Biochemist: The target is a DUF5629 domain-containing protein from Pseudomonas: MSQSSSLLDALASTDMLEIDGLYAWHFELHSDTPEQLLSIEVMDGSSRRLWRFTQAEVQAARYEAASDSWHLAKGDASHRLKCLGALVADNADVGEDE

The starting design is an 84-residue minibinder: SIYADKNFYYAELIISKKMRDETVRFIKKLARRAKPSDKYKARLAPRDKYNYVAMFQVKKSSSLATDLFKLIDRLIKKYGMKNQ

Here is the predicted structure of the unmutated complex.
């Protein structure tokens, strides 16, 4: 694995995130909010679902080389995250001033 | 599948190998045509051996939304793209 020694490092270079087989429309690292460090938004049918993970949960994630994925626990639940590269285009390069 | 909120259209499309080149050209066209006021994001990633996933988010007021729906219609009609 080529270069990510932690889930946090992998997320920093990730274009597209998959959680439990669903593709996220948005994910964000809130560096100043350790209790809600990672937020992931997916659509499940017509319903929005939000996942939030603490810094401790993200730091404890374990890489599985066979599937190139991360196991991330929250309480008794386990989630599989895949950090994907993608062809991306957006307004970030042309002026992202809200 | 296609859905919307107050400000954006969202499309998540399963793109077969035969659709890939047209989808890539469309993504590049969005980047060339977007005005600073056009809020959008487009992504294309491998899904499995034969398919890709394309995710498009485009502001409803943008002319790019029309372009997105034209792409979707073309993928259905020319390539037989199925309900996602």
């Amino acid at each position: 694995m080529s270069q990510s020694s932690s889930l946090l490092d992998a997320l920093a270079s990730t274009d597209m995130l998959e959680i439990d087989g669903l593709y996220a429309w948005h994910f964000e690292l809130h560096s100043d909010t350790p209790e809600q460090l990672l937020s992931i938004e997916v659509m499940d049918g017509s319903s929005r679902r939000l996942w939030r993970f603490t810094q401790a949960e993200v730091q404890a994630a374990r890489y599985e080389a066979a599937s190139d994925s991360w196991h991330l626990a929250k309480g008794d639940a386990s989630h599989r995250l895949k950090c994907l590269g993608a062809l991306v285009a957006d307004n970030a390069d042309v002026g992202e001033d809200e | 599948s296609i859905y919307a909120d107050k400000n954006f259209y969202y499309a998540e499309l399963i793109i077969s190998k035969k659709m890939r080149d047209e989808t890539v050209r469309f993504i590049k066209k969005l980047a060339r045509r977007a005005k600073p006021s056009d809020k959008y994001k487009a992504r294309l990633a491998p899904r499995d051996k034969y398919n890709y996933v394309a995710m498009f988010q485009v502001k409803k007021s943008s002319s790019l939304a029309t372009d997105l729906f034209k792409l979707i219609d073309r993928l259905i009609k020319k390539y037989g793209m199925k309900n996602q």

How does it sit?

Structural biologist: All structures and outcomes here are computed estimates, not measurements. Residues are the binder's unless I say "target". Strand 3 pairs with a target strand, the backbones of Ala42 and Leu44 hydrogen-bonding to target Ala89 and Leu87. The binder's sheet covers target Met16, Tyr23 and Trp25, while helix 1 rests against target Leu87.

Biochemist: The first step is Glu12→Phe + Tyr40→Phe + Arg47→Met. What happens?

Structural biologist: Tyr40, on strand 3, lies against target Ala89, Asp90 and Asn91; Glu12 and Arg47 graze target Tyr23. The variant is a far poorer predicted binder. Phe40 makes backbone hydrogen bonds with target Asn91 but loses the tyrosine's packing, one possible cause.

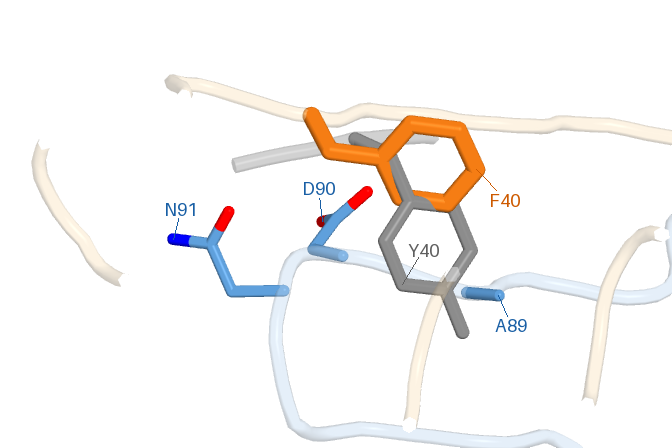
Tyr40→Phe beside target Ala89, Asp90 and Asn91, with the old side chain gray, the new one orange and target residues blue. In every panel, a dashed line is a polar contact in that particular model; the text follows the consensus of the predictions, so the two can differ.

Biochemist: And Glu12→Gln + Asp21→Gly + Tyr40→Val?

Structural biologist: Of these, only Tyr40 presses against the target. The step is computed to be unfavorable. Val40 pairs with the backbone of target Asn91 without replacing the ring's packing, and glycine may loosen helix 1.

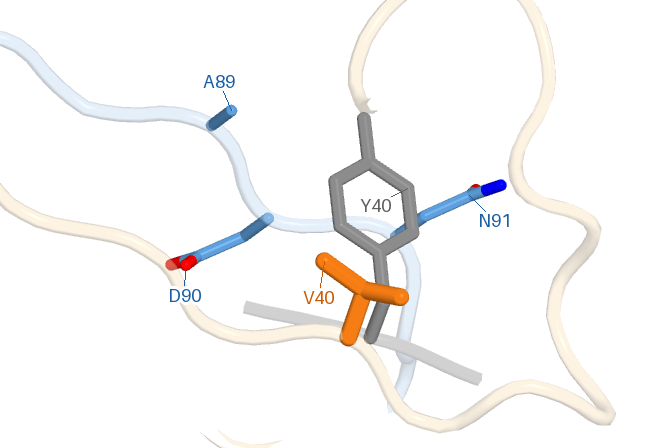
Tyr40→Val beside target Ala89, Asp90 and Asn91.

Biochemist: What about Tyr40→Phe + Gln57→Ser + Phe69→Leu?

Structural biologist: Gln57, on strand 4, leans on target Trp25; Phe69 has no lasting contact. This is a much poorer predicted binder. Position 40 again loses its packing, and the short Ser57 hardly reaches the tryptophan. Either could contribute.

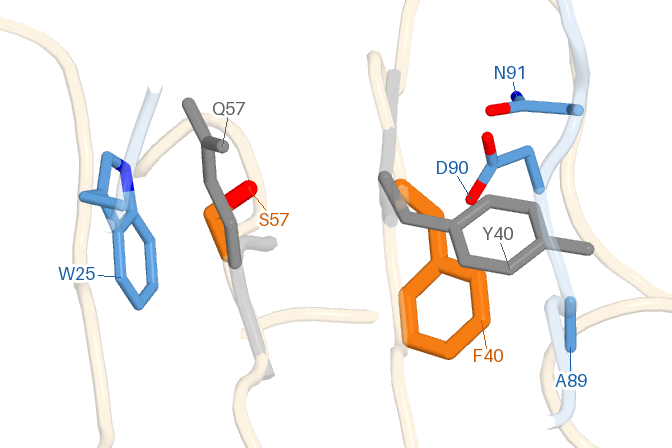
Tyr40→Phe and Gln57→Ser with target Trp25 and Ala89 through Asn91.

Biochemist: Asp5→Asn + Lys39→Asn + Tyr40→Asn?

Structural biologist: Asp5 and Lys39 form salt bridges with target Arg48 and Glu98, respectively. The combination is computed to be strongly unfavorable, with no reliable placement of the binder. Removing both charge pairs and the ring probably takes away too much.

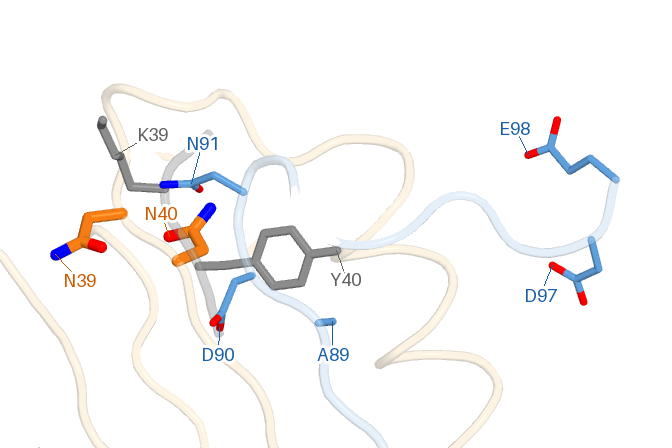
Tyr40→Asn and Lys39→Asn with target Ala89 through Asn91, Asp97 and Glu98.

Biochemist: How does Ala4→Ser + Arg33→Lys + Tyr40→Phe fare?

Structural biologist: Unlike Tyr40, neither Ala4 nor Arg33 holds a target contact. It is a far poorer predicted binder. Despite new contacts elsewhere, position 40 loses its packing and Asp38 its hydrogen bond to target Asn91. With such mild companion mutations, I suspect the tyrosine's hydroxyl helps seat this region.

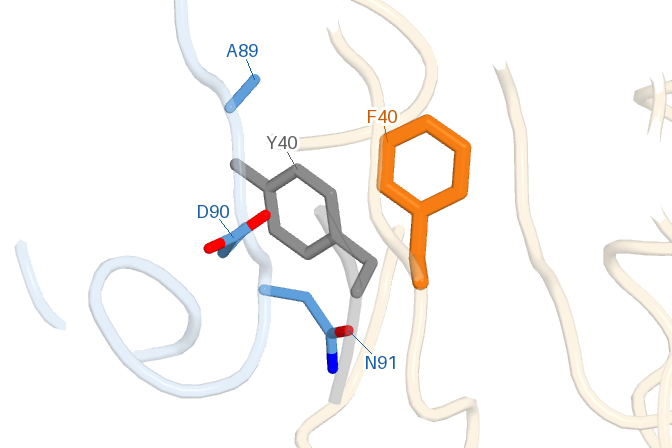
Tyr40→Phe near target Ala89, Asp90 and Asn91.

Biochemist: And Leu44→Phe + Arg47→His + Gln57→Ala?

Structural biologist: Leu44 pairs with target Leu87, Arg47 skims target Tyr23, and Gln57 meets target Trp25. The change is computed to be very unfavorable, and no dependable complex emerges. A bulkier residue 44 might disturb the strand pairing.

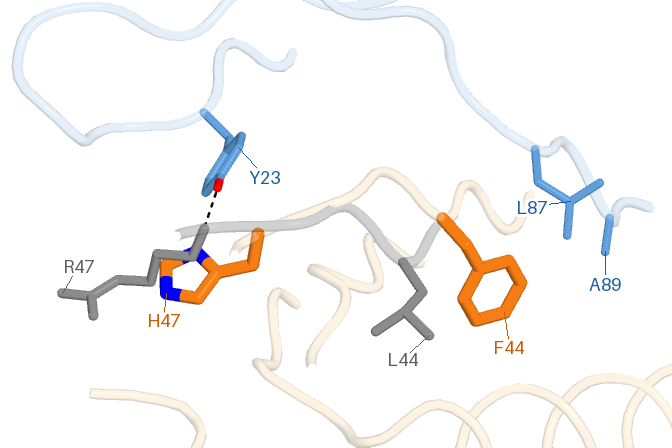
Leu44→Phe and Arg47→His with target Tyr23, Leu87 and Ala89.

Biochemist: What of Tyr3→Met + Arg43→Trp + Val53→Asn?

Structural biologist: Tyr3 hydrogen-bonds to target Trp25, Arg43 to the backbone of target Ala24 and Trp25, and Val53 touches target Tyr23. The result is a poorer predicted binder. Met3 lies on target Met43 and Gly45, Trp43 on target Met16 and Trp25, and Asn53 hydrogen-bonds to target Tyr23. These apparently cannot repay the lost hydrogen bonds.

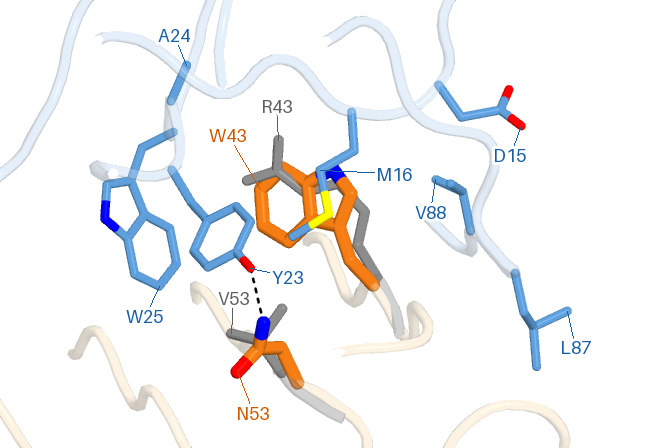
Arg43→Trp and Val53→Asn with target Met16, Tyr23, Ala24 and Trp25.

Biochemist: Ile2→Phe + Asn7→Tyr + Phe56→Val?

Structural biologist: Ile2 and Asn7 have no regular target partner, and Phe56 only brushes target Trp25. This is a better predicted binder and becomes the parent sequence. Tyr7, in a loop, just reaches target Glu98, while Phe8 settles on target Val94 and Tyr40 gains a backbone hydrogen bond to target Asn91. The benefit may be indirect, and no single mutation can claim it.

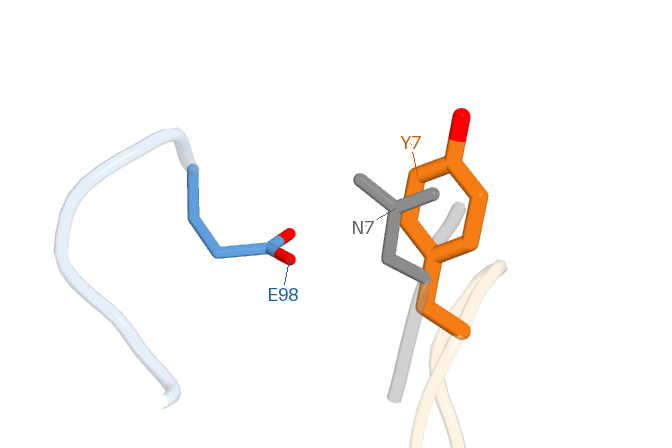
Asn7→Tyr beside target Glu98.

Biochemist: How about Tyr10→Asp + Ile27→Tyr + Ala45→Thr?

Structural biologist: Tyr10 covers target Trp25, Ile27 meets target Leu87, and Ala45 nestles among target Met16, Leu84 and Ala86. Computed to be highly unfavorable, the step leaves the binder's placement uncertain. Charge beside the tryptophan and extra bulk at snug nonpolar sites are plausible causes.

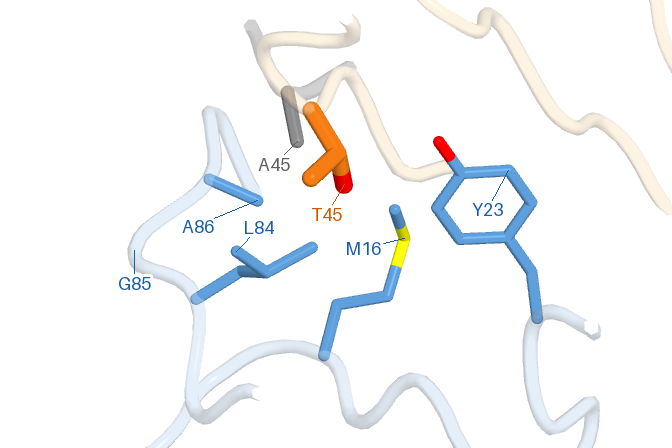
Ala45→Thr laid onto the earlier design's pose, near target Met16, Leu84 and Ala86.

Biochemist: And Glu12→Gln + Lys41→Arg + Pro46→Lys?

Structural biologist: Glu12 grazes target Tyr23 and Trp25, and Pro46 target Gly85. Lys41 touches target Asp90 and Val94 and hydrogen-bonds to the backbone of target Trp25. The step is computed to be favorable, so all three mutations enter the parent sequence. Gln12 now rests on target Tyr23, Arg41 stays against target Asp90, and Lys46 brushes target Leu84, although Arg43 loses a salt bridge to target Asp90. A neutral amide may suit the aromatic ring, but Gln12 made no such contact in the second step, so context seems to matter.

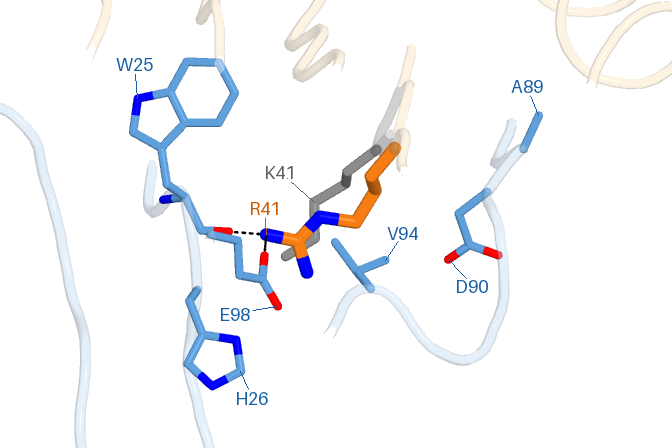
Lys41→Arg with target Trp25, Asp90 and Val94.

Biochemist: Ala31→Lys + Asn51→Tyr + Met81→Leu?

Structural biologist: Only Ala31, on helix 1, reaches the interface, lightly touching target Ala89. Predicted binding is essentially unchanged, and the parent sequence stays. Lys31 keeps that faint contact and the others make none, suggesting tolerant, peripheral positions.

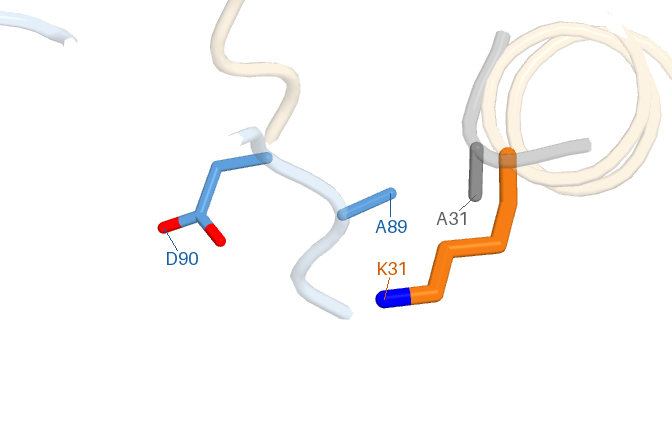
Ala31→Lys beside target Ala89 and Asp90.

Biochemist: What does Tyr3→Thr + Ile27→Leu + Met55→Trp do?

Structural biologist: Tyr3 sits on target Met43 and Ile27 on target Leu87, while Met55, on strand 4, spans target Met16, Tyr23, Ala24 and Trp25. It gives a far poorer predicted binder with no trustworthy pose. Rigid tryptophan may not fit where flexible methionine does, though the other mutations could share the blame.

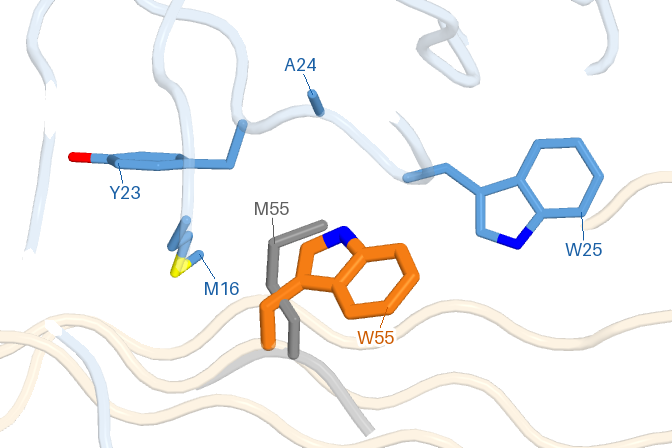
Met55→Trp among target Met16, Tyr23, Ala24 and Trp25.

Biochemist: And Gln12→Glu + Tyr40→Phe + Lys59→Ser?

Structural biologist: Gln12 contacts target Tyr23 and Tyr40 still lines target Ala89 through Asn91; Lys59 has no stable partner. This is computed to be strongly unfavorable. Glu12 only skims the target, and Phe40 keeps backbone bonds without the packing. Both losses may count.

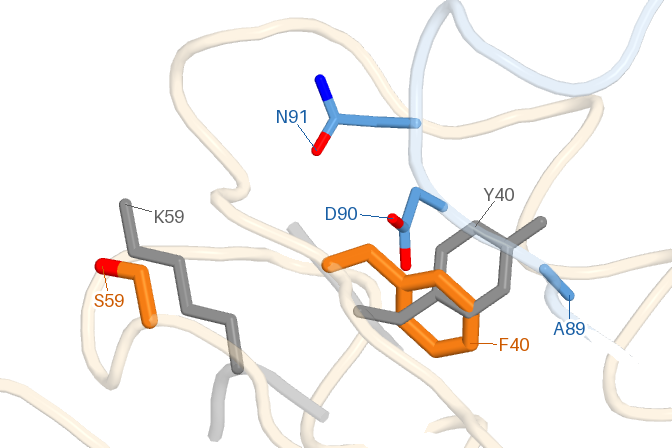
Tyr40→Phe and Lys59→Ser with target Ala89, Asp90 and Asn91.

Biochemist: Tyr3→Pro + Tyr10→Val + Arg47→Gly?

Structural biologist: The old residues lie against target Met43, Trp25 and Tyr23, respectively. The variant is a much poorer predicted binder. Val10 keeps its contact, but Pro3 disengages and Gly47 nearly does. Proline and glycine also tend to destabilize strands, which may compound the loss.

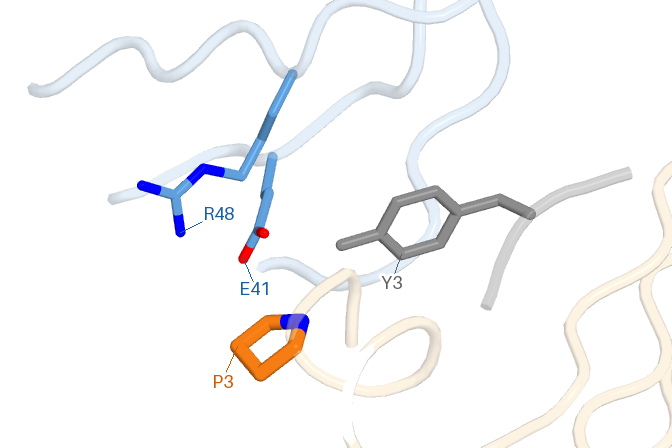
Tyr3→Pro near target Glu41 and Arg48, with the old binder laid onto the new pose.

Biochemist: What about Lys6→Glu + Pro36→Lys + Tyr40→Phe?

Structural biologist: Pro36, in a loop, and Tyr40 both make backbone hydrogen bonds with target Asn91; Lys6 has no persistent contact. The step is computed to be very unfavorable. The binder shifts, Phe40 leaves the interface, and Val24 and Ile27 come off target Leu87. Losing proline's rigidity may add to the trouble at position 40.

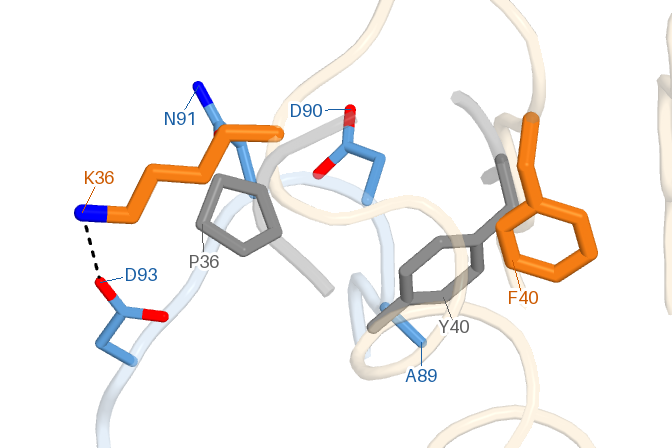
Tyr40→Phe and Pro36→Lys with target Ala89 through Asn91 and Asp93.

Biochemist: Tyr40→Pro + Leu44→Arg + Gln57→Met?

Structural biologist: Tyr40 and Leu44 pair with the target backbone, while Gln57 now only grazes target Trp25 and Val94. This far poorer predicted binder cannot be placed reliably. Proline lacks a backbone amide hydrogen and Arg44 brings charge near target Leu87, so the pairing probably suffers.

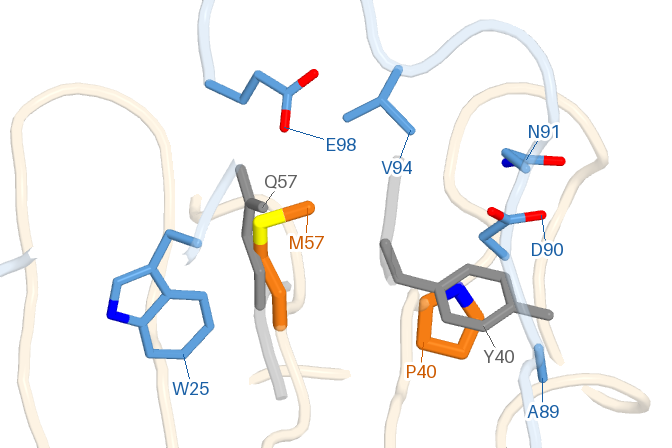
Tyr40→Pro and Gln57→Met laid onto the earlier design's pose, with target Trp25, Ala89 through Asn91 and Val94.

Biochemist: And Tyr7→Phe + Ile27→Lys + Leu44→Phe?

Structural biologist: Tyr7 has no consistent contact by now; Ile27 and Leu44 both engage target Leu87. These mutations are computed to be highly unfavorable, leaving the pose unresolved. Lysine likely suits that greasy surface badly, and Phe44 may crowd it.

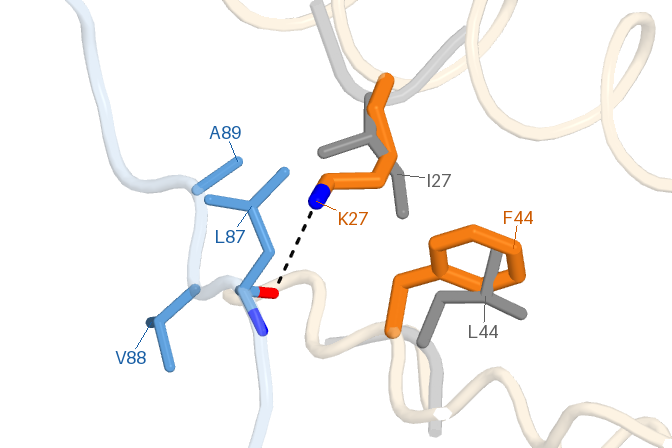
Leu44→Phe and Ile27→Lys with target Leu87, Val88 and Ala89.

Biochemist: Which design comes out best?

Structural biologist: The one carrying Ile2→Phe + Asn7→Tyr + Glu12→Gln + Lys41→Arg + Pro46→Lys + Phe56→Val, a far better predicted binder than the start, with a confidently modelled interface: SFYADKYFYYAQLIISKKMRDETVRFIKKLARRAKPSDKYRARLAKRDKYNYVAMVQVKKSSSLATDLFKLIDRLIKKYGMKNQ

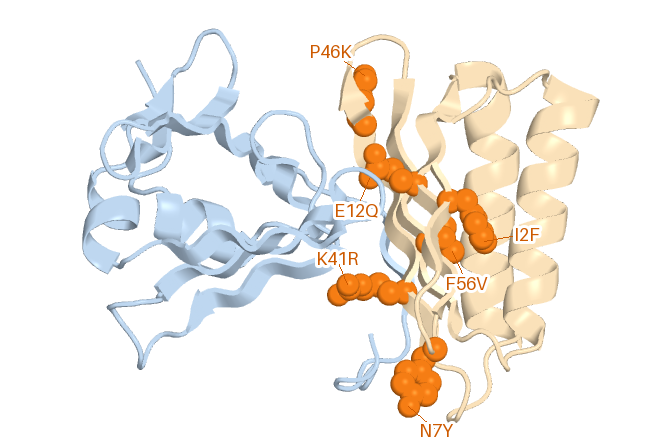
The whole final complex, target pale blue and binder pale orange, with side chains that differ from the start as orange spheres.

Biochemist: So what does this target want?

Structural biologist: Mutations came in groups, so individual preferences are inferred. The predictions favor a strand pairing with target Leu87 through Asn91 by way of Leu44, Ala42 and Tyr40. Keep tyrosine at 40: every variant replacing it, even with phenylalanine, is a poorer predicted binder.

They also favor aliphatic Val24 and Ile27 on target Leu87, small Ala45 and flexible Met55 by target Met16, and aromatic Tyr3, Phe8 and Tyr10 on target Met43, Val94 and Trp25. Arg43 supplies hydrogen bonds to the target backbone, while neutral Gln12 joins Arg47 and Val53 around target Tyr23. They argue against new charges at nonpolar contacts, extra bulk at 44, 45 or 55, and proline or glycine in place of contacting strand residues.